The target is a eukaryotic acylphosphatase.

Target sequence: MPRIKYEVFGKVQGVGFRATTQDLAQHIGSLTGYVRNTDRDTVEGEAQGTSARLDKFISGLEKSPAGRVDRVERHDVDEVSGENSFTA

Starting binder sequence: SLRKGREERIKREVKAGLEELIENISRMSVDEARRAFLRLHERLAEVVKYKPLYYRRPHARKRRRALNAKTLEDIKDVSEDEEKFIELIP

Backbone model:
Amino acid sequence: MPRIKYEVFGKVQGVGFRATTQDLAQHIGSLTGYVRNTDRDTVEGEAQGTSARLDKFISGLEKSPAGRVDRVERHDVDEVSGENSFTA
Amino acid sequence: SLRKGREERIKREVKAGLEELIENISRMSVDEARRAFLRLHERLAEVVKYKPLYYRRPHARKRRRALNAKTLEDIKDVSEDEEKFIELIP
Repeated sequence: MPRIKYEVFGKVQGVGFRATTQDLAQHIGSLTGYVRNTDRDTVEGEAQGTSARLDKFISGLEKSPAGRVDRVERHDVDEVSGENSFTA
Repeated sequence: SLRKGREERIKREVKAGLEELIENISRMSVDEARRAFLRLHERLAEVVKYKPLYYRRPHARKRRRALNAKTLEDIKDVSEDEEKFIELIP
């Protein structure tokens, strides 16, 4: 199962971005992972699912209805077994 | 459709109002700016209420941000976020 690490740059802390990202993952379905604030005014996390669902997830982050997103970076990481949810 | 036409007119109306609010905000009190934002926000609710929770929840959170705003900068921030949000509503 593909897994990515991602980081979101822009006006993304203090605007409901993490909760909105959980809603995005639920809306796409069959995605597990997490989202959290960083100490550098960004949001980061990991997401696991099919390549098509991960592409939808990244596109959804770029078009998030929370805050204002400047860019999203991503790279592949190793799969995690037994993960059943997308947490914030 | 007639509904999509109305929705696009409302979006344009609200976006124009937000641009005007942002442009003039330095000459307003916090209470005046909050009320102006909330009027526009309530107008936008006419579009958002027919959309999935994915859009309705961020809209509701912006209302809370405006109600809790302490400075003109807080109102300006949420107004700019709402302006971008309008472009994303299906």

All structures and effects on binding described here are computed predictions, not laboratory measurements.

## Mutant 1: K62L

K62L is predicted to be deleterious. Binder K62, in helix 3, hydrogen-bonds to the backbone of target P65, whereas leucine makes no stable contact. Binder L88 gains packing against P65, but in this setting that apparently does not offset the lost bond. The starting design remains the template.

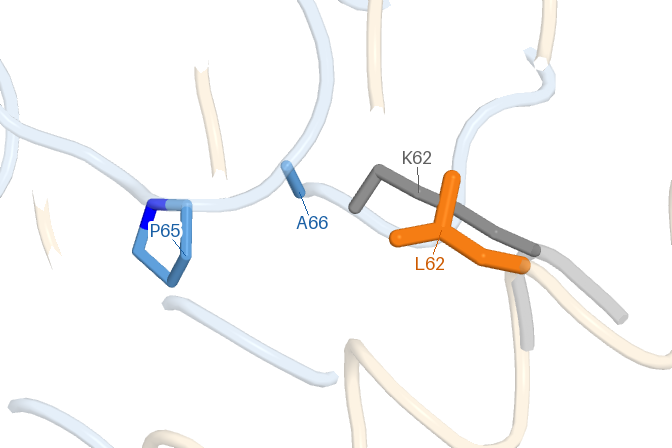
K62L near target P65 and A66, with the old side chain in gray, the new one in orange and target residues in blue. These views use one predicted model apiece and draw its polar contacts as dashes; only those that persist from model to model count as bonds in the text.

## Mutant 2: D81S+L88S

With D81S+L88S, predicted binding is greatly reduced. In helix 4 of the template, D81 lies against target G67 and R68 and forms a salt bridge with R68, while L88 touches target K63. The mutant cannot be placed reliably on the target, perhaps because serines are too small to fill these sites. Neither mutation is kept.

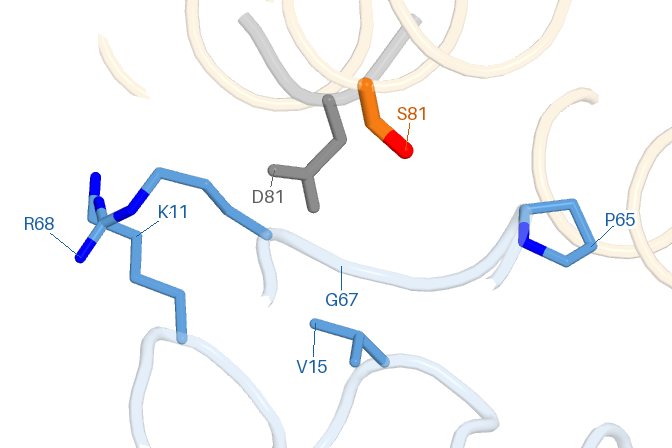
D81S beside target P65, G67 and R68.

## Mutant 3: Y54R+Y55E+E80H

Y54R+Y55E+E80H scores far below the template in predicted binding. Binder Y54, in helix 3, rests on target T20, D23, L24 and P65, Y55 grazes P65, and E80 pairs with target R68. No dependable binding mode emerges. A charged arginine probably suits the partly nonpolar patch poorly, although the three effects cannot be separated.

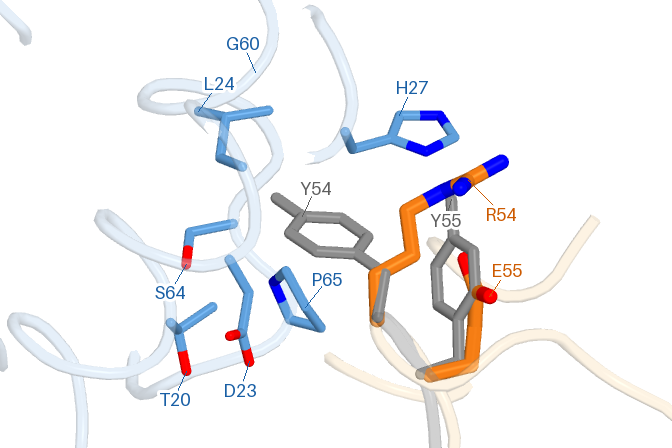
Y54R and Y55E laid onto the template's pose, near target T20, D23, L24 and P65.

## Mutant 4: Y54L+D81R+F85W

Predicted affinity decreases sharply with Y54L+D81R+F85W. The mutant loses the ring at binder position 54, puts a positive charge where D81 paired with target R68, and enlarges F85, which sits on target P65. Its placement is uncertain, and poorer packing, charge repulsion or crowding could each contribute.

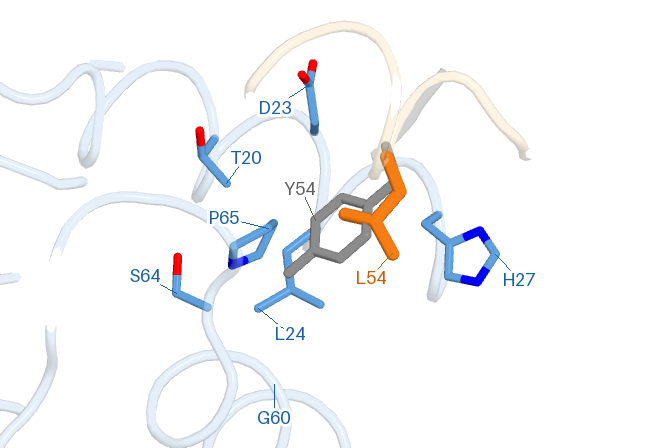
Y54L laid onto the template's pose, near target T20, D23, L24 and P65.

## Mutant 5: V14I+Y54F+D81N

V14I+Y54F+D81N is predicted to diminish binding severely. Binder V14, in helix 1, has no stable target contact. Y54F removes only a hydroxyl, and D81N removes the charge that paired with target R68. These are conservative changes, yet no reliable complex is obtained, and the template's contacts do not reveal which is responsible.

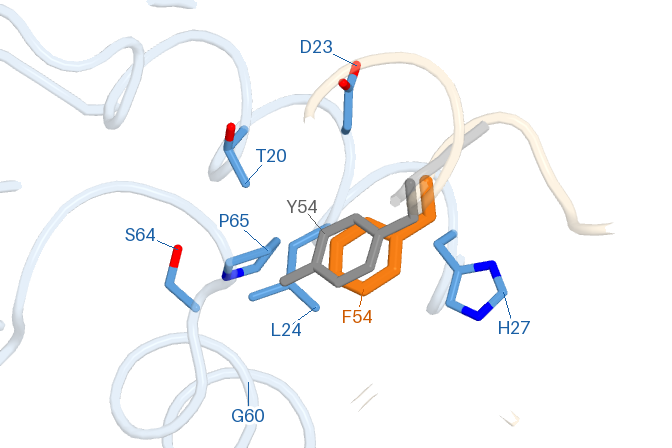
Y54F beside target T20, D23, L24 and H27.

## Mutant 6: Y54F+P58V

Y54F+P58V is predicted to be strongly beneficial and becomes the template. Binder F54 keeps the packing on target T20, D23 and L24 and exchanges P65 for H27, while V58 covers target P65 as the proline did. Nearby, binder R57 adds packing on target D23 and a hydrogen bond to Q26, and binder R61 now lies against target A19.

Target R68 loses its salt bridge with binder E80 and its packing with D81, and binder R65 is no longer near the like charge of target K11. Replacing a proline may regularize helix 3, and phenylalanine may seat better on the target helix, but neither mutation is tested alone.

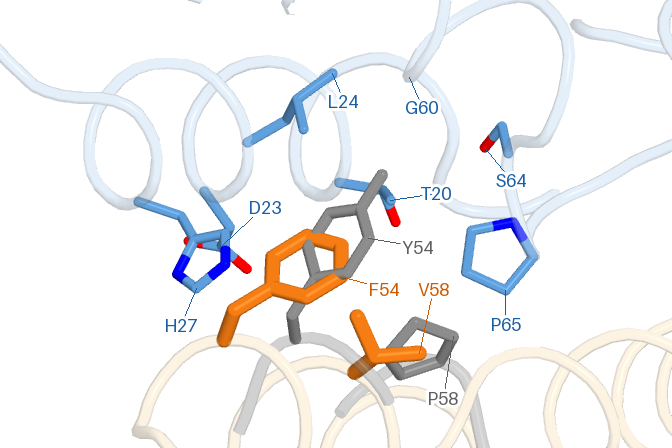
Y54F and P58V against target T20, D23, L24, H27 and P65.

## Mutant 7: R57Q

With R57Q, predicted affinity decreases steeply. Glutamine still touches target D23 but loses the arginine's salt bridge to it and the hydrogen bond to target Q26. This single mutation suggests that the site needs the charge and reach of arginine, so R57 stays.

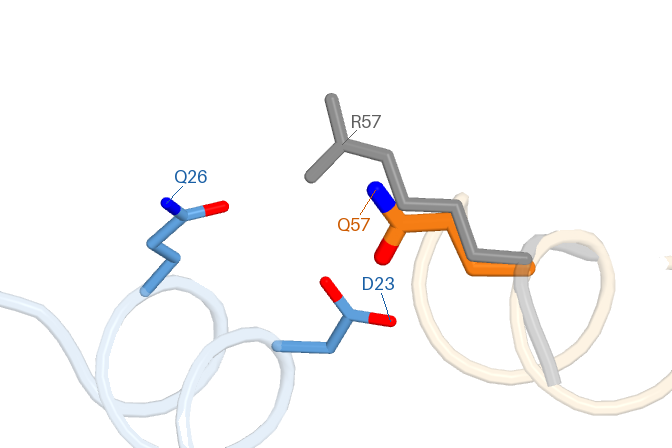
R57Q facing target D23 and Q26.

## Mutant 8: E82L

E82L is predicted to be highly deleterious. Neither glutamate nor leucine at this helix 4 position contacts the target steadily, so the interface does not explain the result. An effect on the binder's own fold is possible, and E82 is retained.

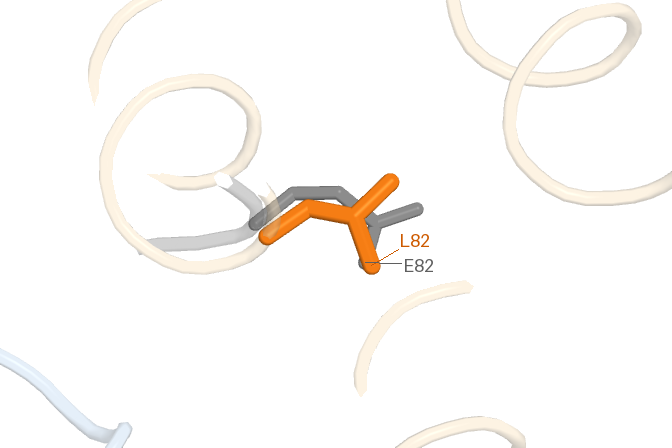
E82L, with no target residue close enough to be drawn.

## Mutant 9: R65W+D81E

R65W+D81E falls well below the template in predicted binding. Binder R65 touches target V15 and hydrogen-bonds to its backbone; tryptophan packs on V15 and A66 without that bond. Binder D81 lies on target A66 and G67 and bonds to the G67 backbone, whereas the longer glutamate only touches G67.

The bonds from binder R57 to target Q26 and from binder K84 to the G67 backbone also disappear. Nonpolar contact seems a poor substitute for these hydrogen bonds.

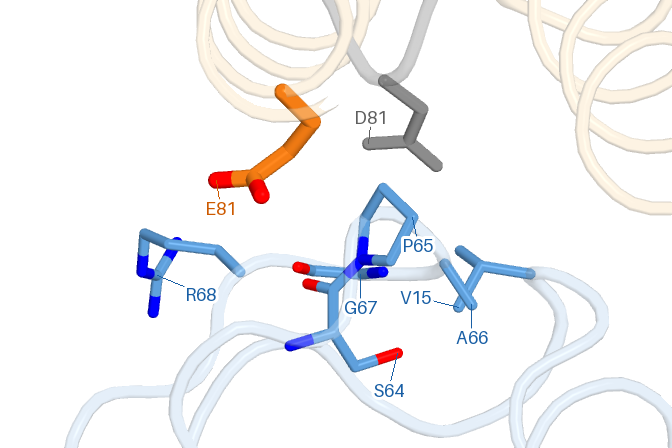
D81E beside target P65, A66 and G67.

## Mutant 10: F85Y

Adding a hydroxyl with F85Y is predicted to diminish binding greatly. Both rings sit on target P65. Binder D77 gains packing on target K11, while binder D81 loses it on target A66. These small shifts hardly account for the drop, though the position may tolerate extra length or polarity poorly.

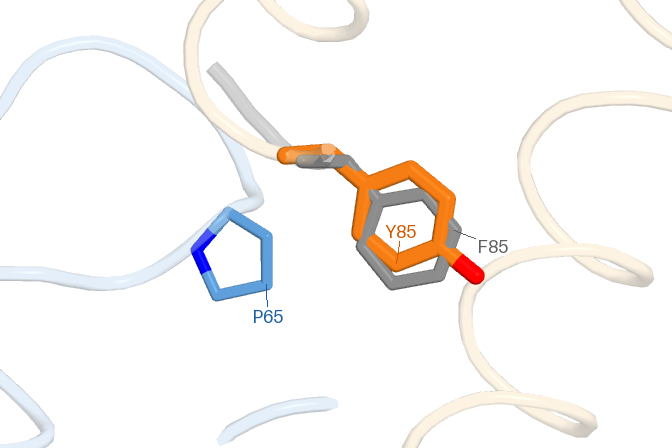
F85Y next to target P65.

## Mutant 11: F54L+R57H+L88F

Predicted binding is much reduced by F54L+R57H+L88F. The mutant gives up the ring lying on the target helix and the arginine that engages target D23 and Q26, and it enlarges binder L88, which contacts target K63 and P65. No reliable pose results. Given mutant 7, the loss of R57 is a plausible contributor.

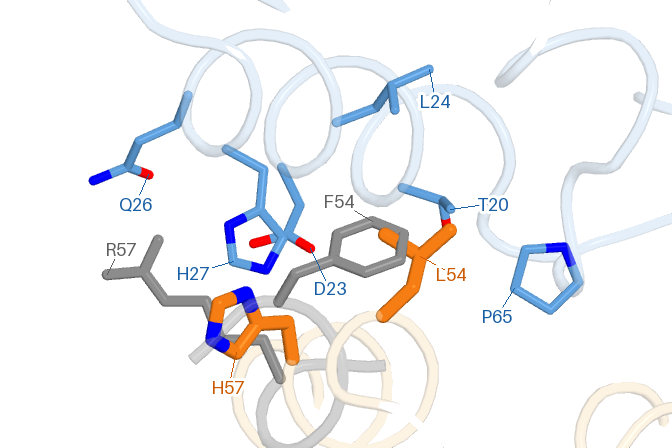
F54L and R57H near target T20, D23, L24, Q26 and H27.

## Mutant 12: F54M+R61I

F54M+R61I is predicted to be strongly deleterious. Binder R61 lies on target A19, hydrogen-bonds to T20 and forms a salt bridge with D23. Isoleucine can make neither polar interaction, and methionine lacks the flat face of F54. Either change might explain why the model cannot settle on a complex.

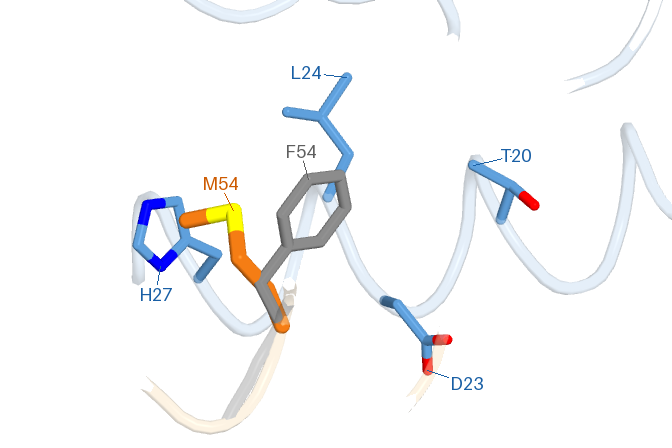
F54M laid onto the template's pose, near target T20, D23, L24 and H27.

## Mutant 13: Y55M+R61I+K62Q

With Y55M+R61I+K62Q, predicted affinity decreases markedly. In the template, Y55 only brushes target H27 and K62 bonds to the backbone of target P65. The binding mode is again unresolved. R61I is shared with the previous mutant, which points toward its lost polar contacts without isolating them.

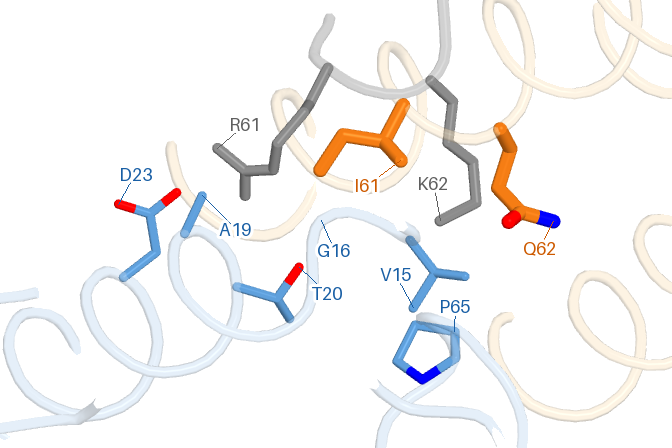
R61I and K62Q near target A19, T20, D23 and P65.

## Mutant 14: P52D+R61I+D81Y

P52D+R61I+D81Y is predicted to weaken binding drastically, leaving no trustworthy pose. Binder P52, in a loop, lightly touches target H27. Besides again losing R61, the mutant puts a bulky ring where the compact D81 meets target A66 and G67, which may crowd that loop.

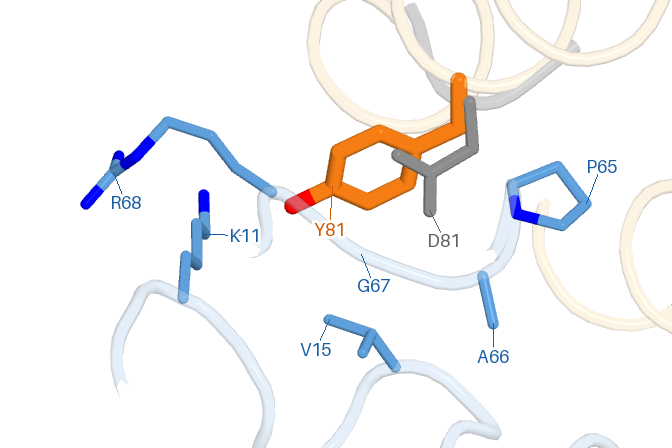
D81Y beside target P65, A66, G67 and R68.

## Mutant 15: R57G+R61F+E73D

R57G+R61F+E73D scores far below the template in predicted binding. Binder E73 has only marginal contact with target K11, but R57 and R61 both pair with target D23. Removing these arginines is the likeliest reason that the mutant finds no clear placement, and glycine may also destabilize helix 3. The template is still mutant 6.

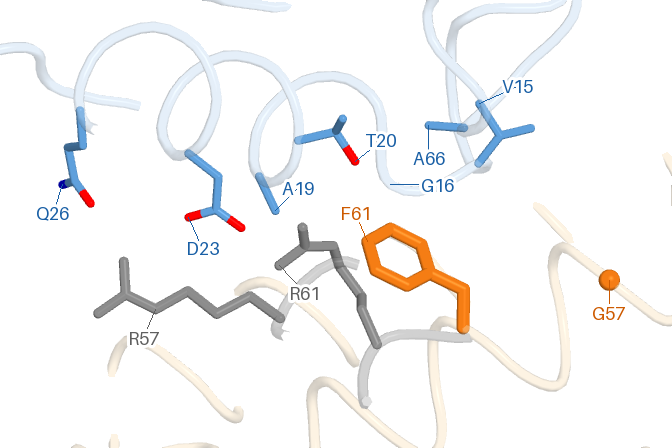
R61F and R57G facing target A19, T20, D23 and Q26.

## Mutant 16: F85L

F85L is predicted to boost binding and is carried forward. Leucine keeps the contact with target P65, and binder D81 now packs on that proline too. Together with F85Y, this suggests that a smaller nonpolar side chain lets helix 4 settle more snugly against the target loop.

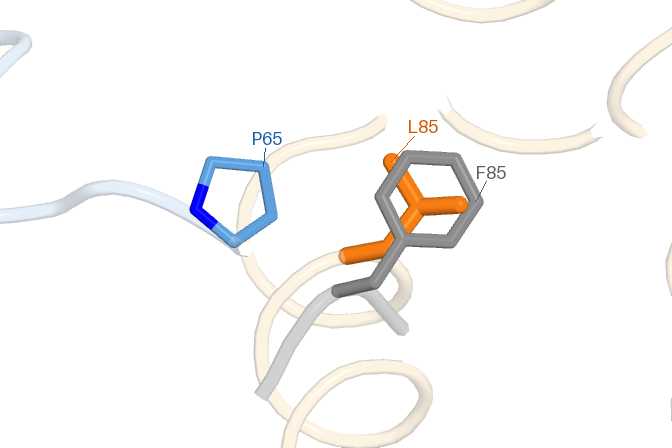
F85L next to target P65.

## Mutant 17: K62L+R64Q+D81N

With K62L+R64Q+D81N, predicted binding is improved, and the mutant becomes the template. Binder N81 preserves the aspartate's packing on target P65 and A66 and its bond to the G67 backbone, and adds packing on G67. L62 loses the lysine's backbone bond and only skims P65, while position 64 makes no stable contact before or after. Binder Y55 gains packing on target H27, and L85 loses it on P65.

A neutral amide may suit position 81 now that it faces backbone and no longer pairs with target R68, but no single mutation can be credited. K62L and D81N both appeared in mutants with reduced predicted binding, so their effects probably depend on the surrounding sequence.

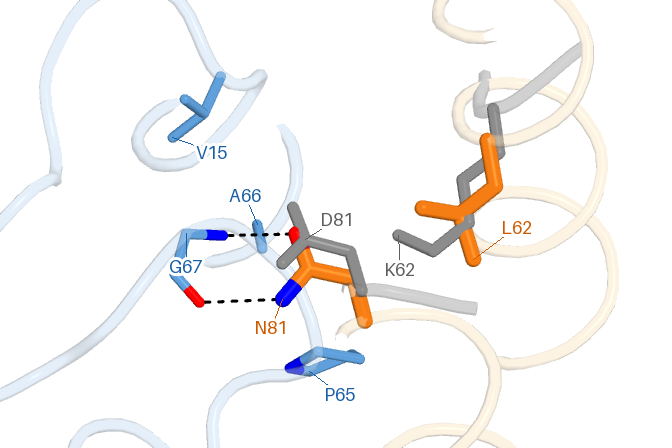
D81N and K62L around target P65, A66 and G67.

## Mutant 18: R61E+K84H+L88W

R61E+K84H+L88W is predicted to be severely deleterious and is not kept. Binder W88 extends from target P65 to T20, L24, G60 and S64, and bonds to the backbone of G60 and K63. Binder H84 spreads over target K63 to P65 and trades the lysine's backbone bond to G67 for one to S64.

However, binder E61 loses the arginine's contacts with target A19, T20 and D23 and merely grazes V15. Binder R57 also loses its packing on D23, and R65 lets go of V15. Reversing the charge near D23 probably outweighs the broader contact made by helix 4.

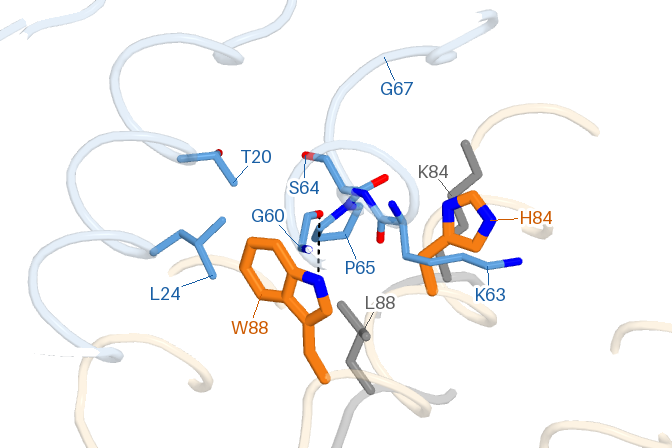
K84H and L88W near target T20, L24, G60, K63, S64 and P65.

## Final design and target preferences

The best design is mutant 17, which carries Y54F+P58V+K62L+R64Q+D81N+F85L. Its predicted binding is far above that of the start, and its interface is modelled with confidence.

Final sequence: SLRKGREERIKREVKAGLEELIENISRMSVDEARRAFLRLHERLAEVVKYKPLFYRRVHARLRQRALNAKTLEDIKDVSENEEKLIELIP

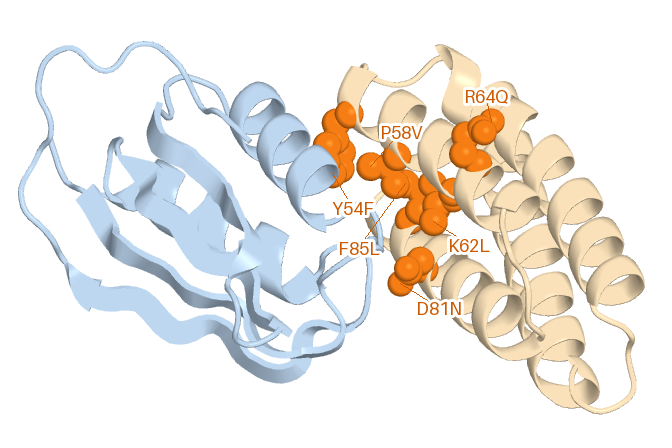
The final complex, with the target in pale blue, the binder in pale orange and side chains that differ from the start as orange spheres.

Against the target helix, the predictions favor phenylalanine at binder position 54, lying on T20, D23, L24 and H27, with binder P52 and Y55 also contacting H27. They favor arginines at 57 and 61, which pair with target D23 and bond to Q26 and T20, respectively. The evidence is most direct for R57, since R61 is only changed alongside other residues.

Around target P65, the predictions favor modest nonpolar side chains at binder positions 58, 85 and 88. Exposed target backbone takes hydrogen bonds from binder R65 at V15 and from N81 and K84 at G67. Acidic binder residues E73 and D77 complement target K11.

The changes to avoid, by these predictions, are removing or reversing the positive charges near target D23, replacing the ring at binder position 54, enlarging positions 81 or 85, and putting leucine in place of E82. Added bulk is not favored when it comes at the cost of established polar contacts.